Swapping side chains on a minibinder for an RNA pseudouridine synthase

The surface this binder covers is a mix of loops, strands and a short stretch of helix, with greasy and aromatic side chains in the middle and charged ones at either end. It belongs to an RNA pseudouridine synthase from Spirochaetota, possibly just one domain of it. The binder is a helical protein of 94 residues.

Target sequence: MKINYQLIFENDDFLVVNKMPGVLIIPDRFDPEIMTLQEMIEEKTGKPVFVVHRIDKNTSGLTVFAKNKKSHASLNKLFMEKDIQKTYLALVKGYFAHEHFEASYPLRELKSGKTIVDLKDGKEAVTSFSLLEKFRDYSLVQAEPKTGKMHQIRVHLSFMGTPILCDDLYGFKKPLLLSSLKKKNFKLQDEEEEKPLIARTALHAYKIAFHWKGKKDFSFEAPLPKDFKAVLTQLSKYNKEIF

Starting binder: MSDDEDDDELDADFKQAPDLMQQLNEILNNYLRKVRKNPGFEIDEEEVQKELQEEIERSTDFLGGILDEFRKVRIKQLREFIKALLDEVRRLRR

Folding the sequences together gives this model.
Amino acid sequence: MKINYQLIFENDDFLVVNKMPGVLIIPDRFDPEIMTLQEMIEEKTGKPVFVVHRIDKNTSGLTVFAKNKKSHASLNKLFMEKDIQKTYLALVKGYFAHEHFEASYPLRELKSGKTIVDLKDGKEAVTSFSLLEKFRDYSLVQAEPKTGKMHQIRVHLSFMGTPILCDDLYGFKKPLLLSSLKKKNFKLQDEEEEKPLIARTALHAYKIAFHWKGKKDFSFEAPLPKDFKAVLTQLSKYNKEIF
Amino acid sequence: MSDDEDDDELDADFKQAPDLMQQLNEILNNYLRKVRKNPGFEIDEEEVQKELQEEIERSTDFLGGILDEFRKVRIKQLREFIKALLDEVRRLRR
């Protein structure tokens, strides 16, 4: 009911959490009263933490917070200078046509809160993709963003014709139901509310790695959420690439 | 003139463009389904190219006035889709 994040790691300089989907990291421009992940952590620990990067509201996974102003400055520098390796897992609708592909489509943030590809006036945005697994109607891809633009992975995948499953802005909003994978013979008698396997953007911040202050390499992994794992299990069973 | 009007116009163009690529991807995936289901199914590359080109022409006529750079990117994506289809068919028939 109230699990909004899981602590993965903490030291004197920073903490790393596994953010649940549906949680904002910074205040929403249109509803600034919605409690943020930063505020939730501060309420629980009684100590300030500082935002150094963010992932989308409905994206799950790794998020790093600085615990003091010195670490805040150091981590901001790492994120700004792209000295952090980030790995996302995305489940997309359709056939992903590349074993590996680097998307270099410039992006522009609109006042509506959406992001578009803008080849003329967009800012540089680069995401490296790797195909991890093919299903009949879906693909599992790894995304490694080299830049950090708003909605970057989501917009790049949509622009490529393989939007992320259940993406409400750039793809098909419709939740994935087990009955739709089985076609028929599904014996849900009540026809009322089949619970979806997943009903949010199927994107997970899976790994993050960086070299801290010239001394130590850190690498963190956030386990896949239950909804993401359930989809993969059911696709492997009912949506195989080859019978 | 409002920036919001410019944003709305570009947003409409972006939505139309992703819809085209999703349609092309579905055409491609339908061919892959046929190949996977019927080992003897032969891909006619020229017919695939024609079908995809017809879908692009329908969308291009509808969009009108779309930026040349945007069209160039879409054509490159189409060529990569066709190449990927043919490579995958060869892989499945090995």

Every structure and every change in binding here is computed, not measured. Each variant makes one swap in the binder and is compared with the best design so far.

Is F81L, in the binder's third helix, enhancing, neutral or detrimental? Prediction: enhancing. The phenylalanine rests against target A97, while leucine only grazes it. Elsewhere, binder L67 picks up target K120 and binder L28 loses target Y95. These contacts don't explain the gain, though a smaller side chain may let the helix settle better. F81L is carried forward.

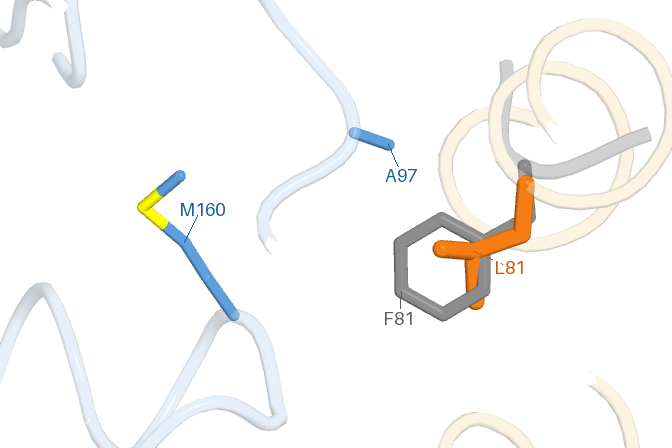
F81L near target A97 and M160, with the old side chain gray, the new one orange and target residues blue. The close-ups each come from a single predicted structure, whose polar contacts are dashed; only those that persist from model to model count as bonds in the text.

What is the binding outcome of Q77Y? Prediction: a large reduction. Q77, in the third helix, lies against target F159 and hydrogen-bonds to its backbone. With tyrosine, the model cannot place the binder reliably. A rigid ring probably cannot reproduce that bond in the same space.

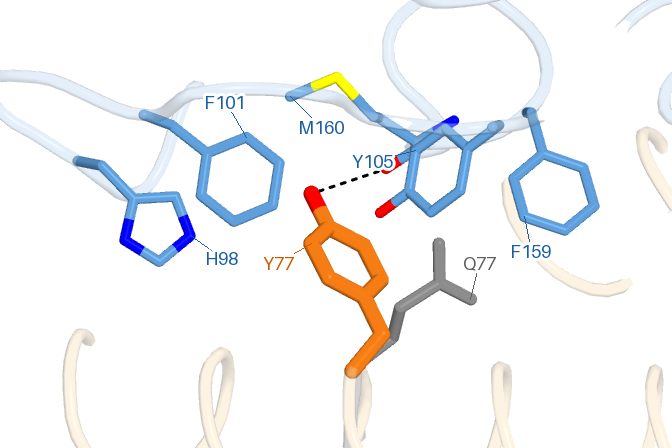
Q77Y with target H98, Y105, F159 and M160.

Is Q77M a poorer binder than the best design so far? Prediction: yes, far poorer. Again no trustworthy complex emerges. Methionine is close to glutamine in size but has no amide, so the two swaps together suggest that the hydrogen bond to target F159 matters more than filling the space.

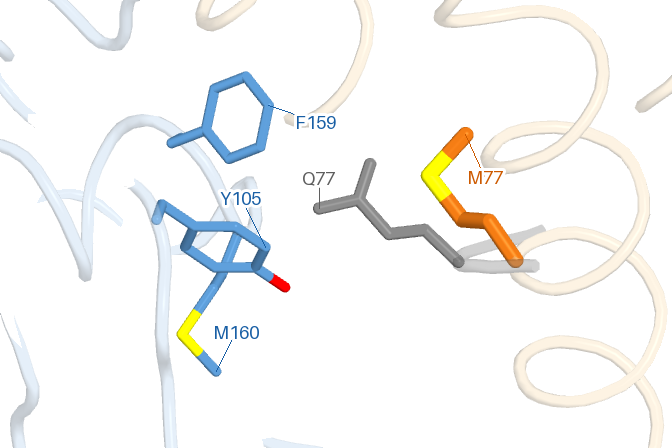
Q77M, laid onto the earlier design's pose, with target Y105, F159 and M160.

Does N25F make a better, worse or equivalent binder? Prediction: a much worse one. N25, in the first helix, nestles against target G94 and Y95 and hydrogen-bonds to the Y95 backbone. The variant's placement is uncertain, plausibly because phenylalanine gives up that bond and is too bulky so close to the loop.

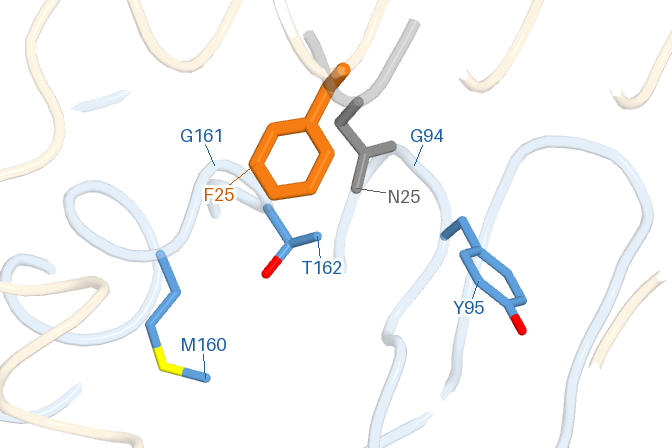
N25F, laid onto the earlier design's pose, with target G94, Y95 and M160.

Which way does binding move with N29K? Prediction: downward. One turn further along, N29 touches target Y95 and hydrogen-bonds to the backbone of target R136. Lysine trades both for a salt bridge with target D137, while binder R33 loses its own bridge to that aspartate. The longer side chain seems to compete with its neighbour.

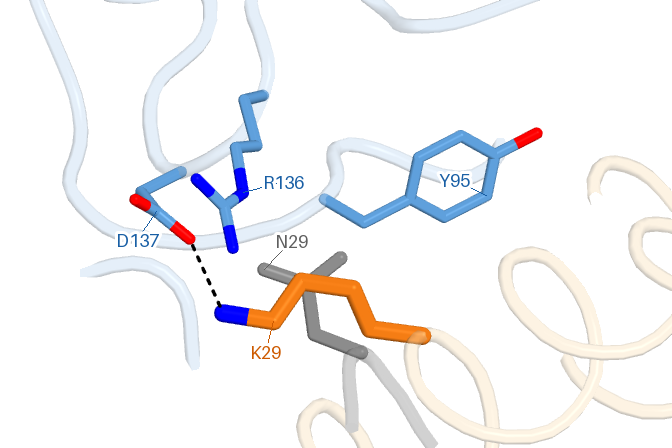
N29K with target Y95, R136 and D137.

On a budget that covers only improvements, does R74K qualify? Prediction: no, binding falls sharply. R74, in the third helix, leans on target F159 and hydrogen-bonds to its backbone. Lysine keeps the charge, yet leaves the docking unresolved. Arginine's reach and flat, hydrogen-bonding tip may be what count here.

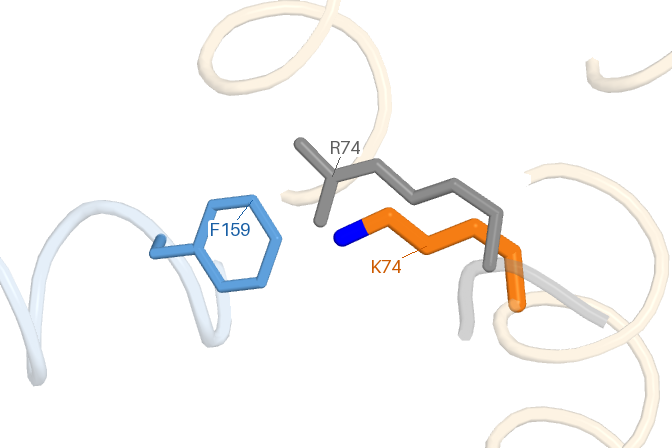
R74K, laid onto the earlier design's pose, with target F159.

How should we classify the effect of S2K on affinity? Prediction: neutral. Neither serine nor lysine makes a lasting target contact from this loop at the start of the chain. Binder Q77 gains a hydrogen bond to target Y105 and binder L67 loses target K120, to little net effect. Serine stays.

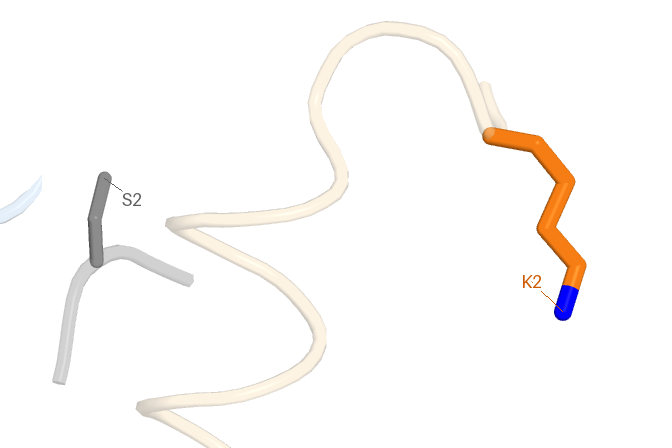
S2K, with the old binder laid onto the new pose and no target residue close enough to draw.

What happens to binding with E88L? Prediction: a large reduction. E88, in the third helix, touches target Y95 and forms a salt bridge with target K134, though it also sits near the like charge of target E241. Leucine yields no dependable binding arrangement, which suggests that the bridge outweighs any repulsion.

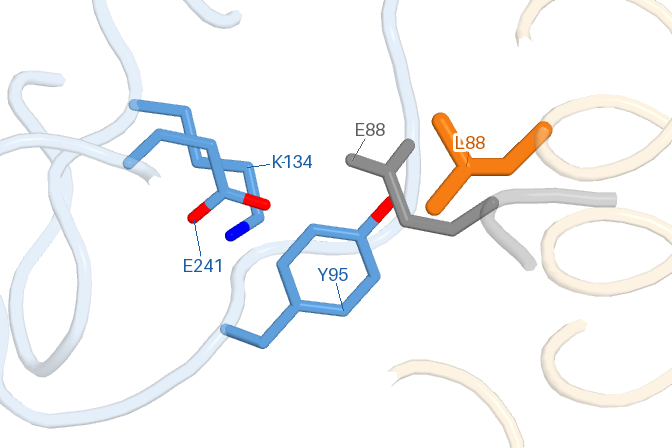
E88L with target Y95, K134 and E241.

Is P18A a poorer binder than the best design so far? Prediction: no, a far better one. Proline only brushes target S158, and alanine only brushes S158 and F159. The bigger change is a turn away, where binder F14 now also reaches target V155 and F159. Proline lacks the backbone NH that a helix needs, so replacing it may relax the first helix and seat F14 more fully.

The gain comes even though binder D7 loses its salt bridge to target R108 and binder R74 its hydrogen bond to target F159. P18A joins F81L in the best design so far.

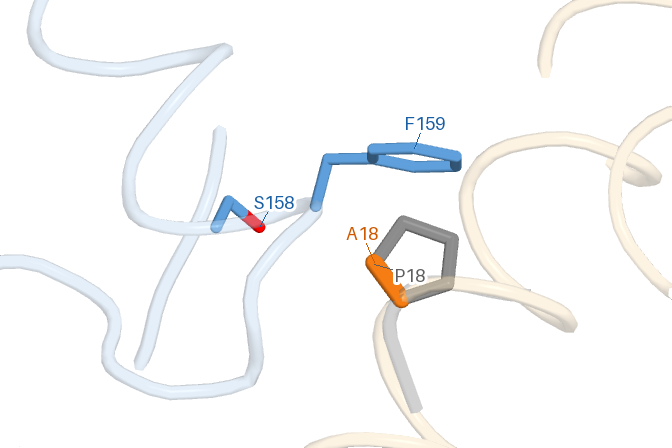
P18A with target S158 and F159.

Is F14L better, worse or equivalent? Prediction: much worse. The phenylalanine spans target I116, V117, V155 and F159, and leucine keeps only I116. Salt bridges near the binder's N terminus reshuffle without making up the loss. This hydrophobic patch appears to need the breadth of a ring.

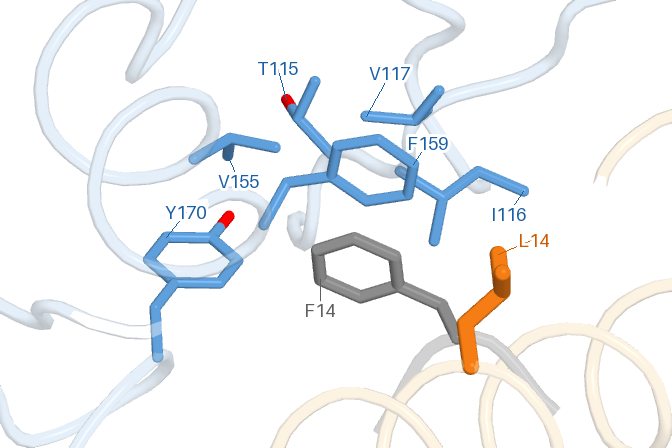
F14L with target I116, V117, V155 and F159.

In which direction does R91E take binding? Prediction: downward. R91, late in the third helix, sits near the positive target K134, so reversing its charge looks attractive on paper. But glutamate finds no stable partner, and binder Q22 slips off target G161. Removing a like-charge pairing is apparently not enough.

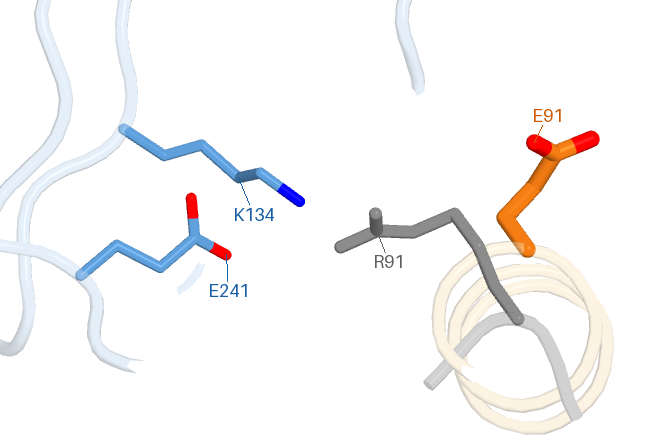
R91E with target K134 and E241.

Would E80R earn a place on a list of improvements? Prediction: no, binding goes down. E80, in the third helix, rests on target H98. Arginine keeps that contact and adds target F101, and binder R74 regains its hold on target F159. The contacts don't account for the decline, though the site may prefer a negative charge.

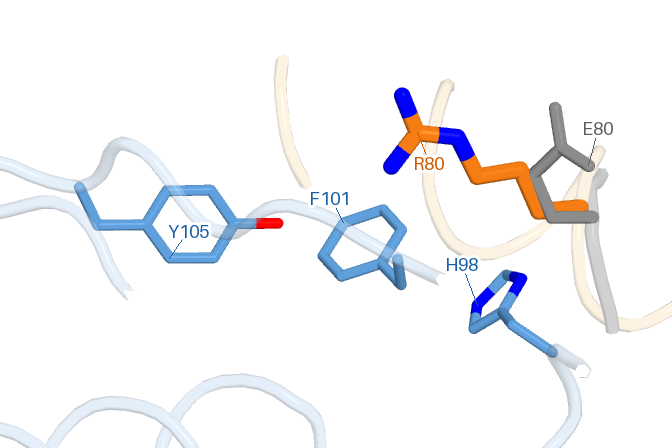
E80R with target H98, F101 and Y105.

Does R91W enhance affinity, harm it or leave it alone? Prediction: it harms it. Like glutamate, tryptophan removes the positive charge near target K134 but makes no lasting contact. Arginine may offer a looser attraction to target E241, which it bridges in the starting design, but the current contacts don't settle this.

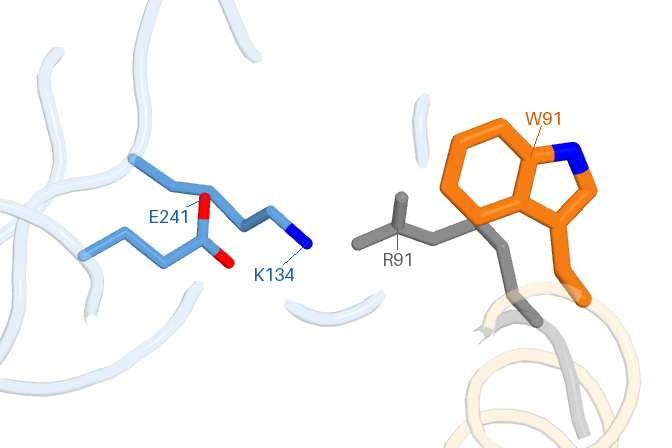
R91W with target K134 and E241.

What is the outcome of L81Y? Prediction: a reduction in binding. Leucine skims target Y95 and A97, whereas tyrosine presses on A97 and hydrogen-bonds to the backbone of target M160. Meanwhile, binder Q22 loses target G161 and binder E69 loses target L119. Both aromatics tried here trail leucine, so a ring may prop the helix out of position.

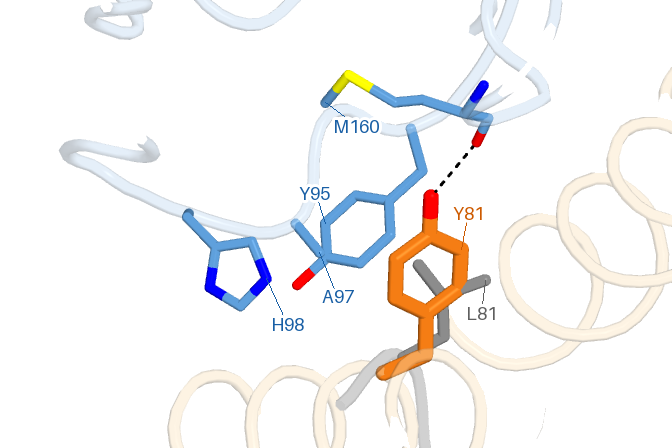
L81Y with target Y95, A97, H98 and M160.

Does A84E bind more poorly than the best design so far? Prediction: yes, by a wide margin. Alanine in the third helix fits against target Y95 and A97, and glutamate keeps only A97. This snug, nonpolar spot probably has neither room nor a partner for a carboxylate.

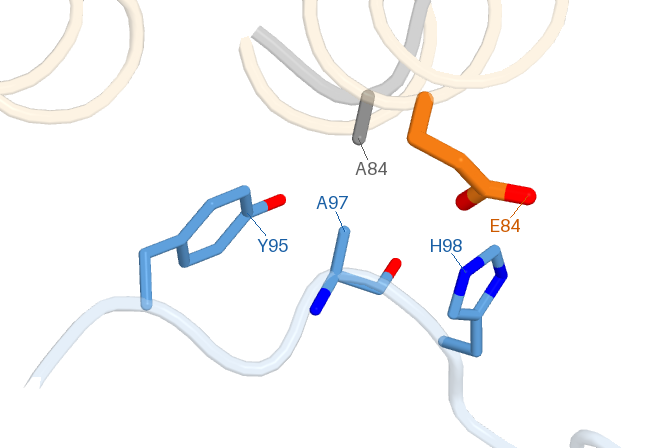
A84E with target Y95, A97 and H98.

Better, worse or equivalent: where does R36G land? Prediction: far worse. R36, late in the first helix, lies along target E241 and forms a salt bridge with it, despite target K134 nearby. Glycine just grazes target I242 and F243. Losing the bridge is the likely cost, and glycine may also loosen the helix.

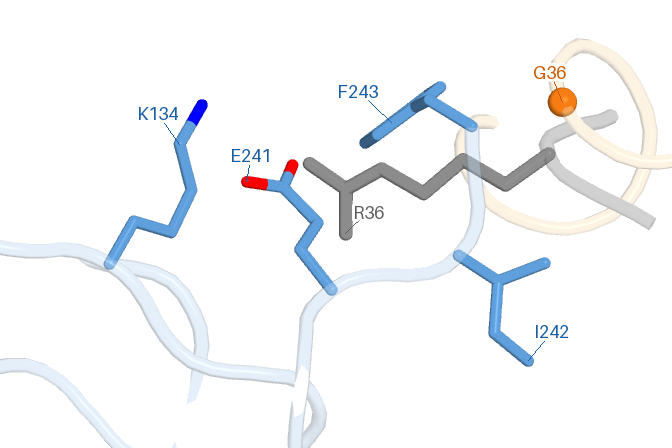
R36G with target K134, E241, I242 and F243.

Where does binding go with N29W? Prediction: downward. Tryptophan preserves asparagine's contact with target Y95 and the hydrogen bond to the target R136 backbone. It also spreads over R136 and D137, hydrogen-bonding to the latter. Binder R33, however, loses its contact with R136. As with lysine, a larger residue may crowd R33, although the contacts alone don't establish the cause.

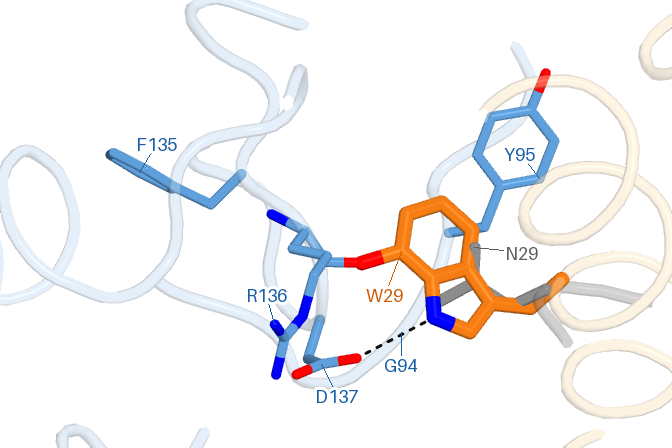
N29W with target Y95, R136 and D137.

The best design overall is P18A+F81L, predicted to bind far better than the start and modelled with a confident interface.

Final binder: MSDDEDDDELDADFKQAADLMQQLNEILNNYLRKVRKNPGFEIDEEEVQKELQEEIERSTDFLGGILDEFRKVRIKQLRELIKALLDEVRRLRR

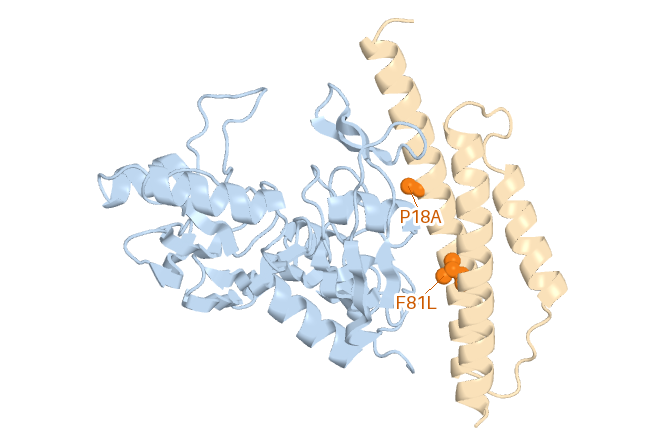
The final complex, with the target pale blue, the binder pale orange and the changed side chains, A18 and L81, as orange spheres.

So what does this target want? The predictions favor a broad aromatic, binder F14, on the patch formed by target I116, V117, V155 and F159, with alanine rather than proline at binder position 18. They favor amides at binder N25, N29 and Q77, which bond to the target backbone at Y95, R136 and F159, respectively. They also favor two salt bridges, binder E88 to target K134 and binder R36 to target E241.

Beside target Y95 and A97, the predictions prefer modest nonpolar side chains, binder L81 and A84. Binder R74, E80 and R91 beat every replacement tried, for less certain reasons, and R74 has no steady contact in the final model. The swaps to avoid are those that enlarge the backbone-binding amides or strip their polarity, shrink F14, break either salt bridge, or put a ring at 81 or a glutamate at 84. Extra contacts at a swapped residue are no guarantee of better predicted binding.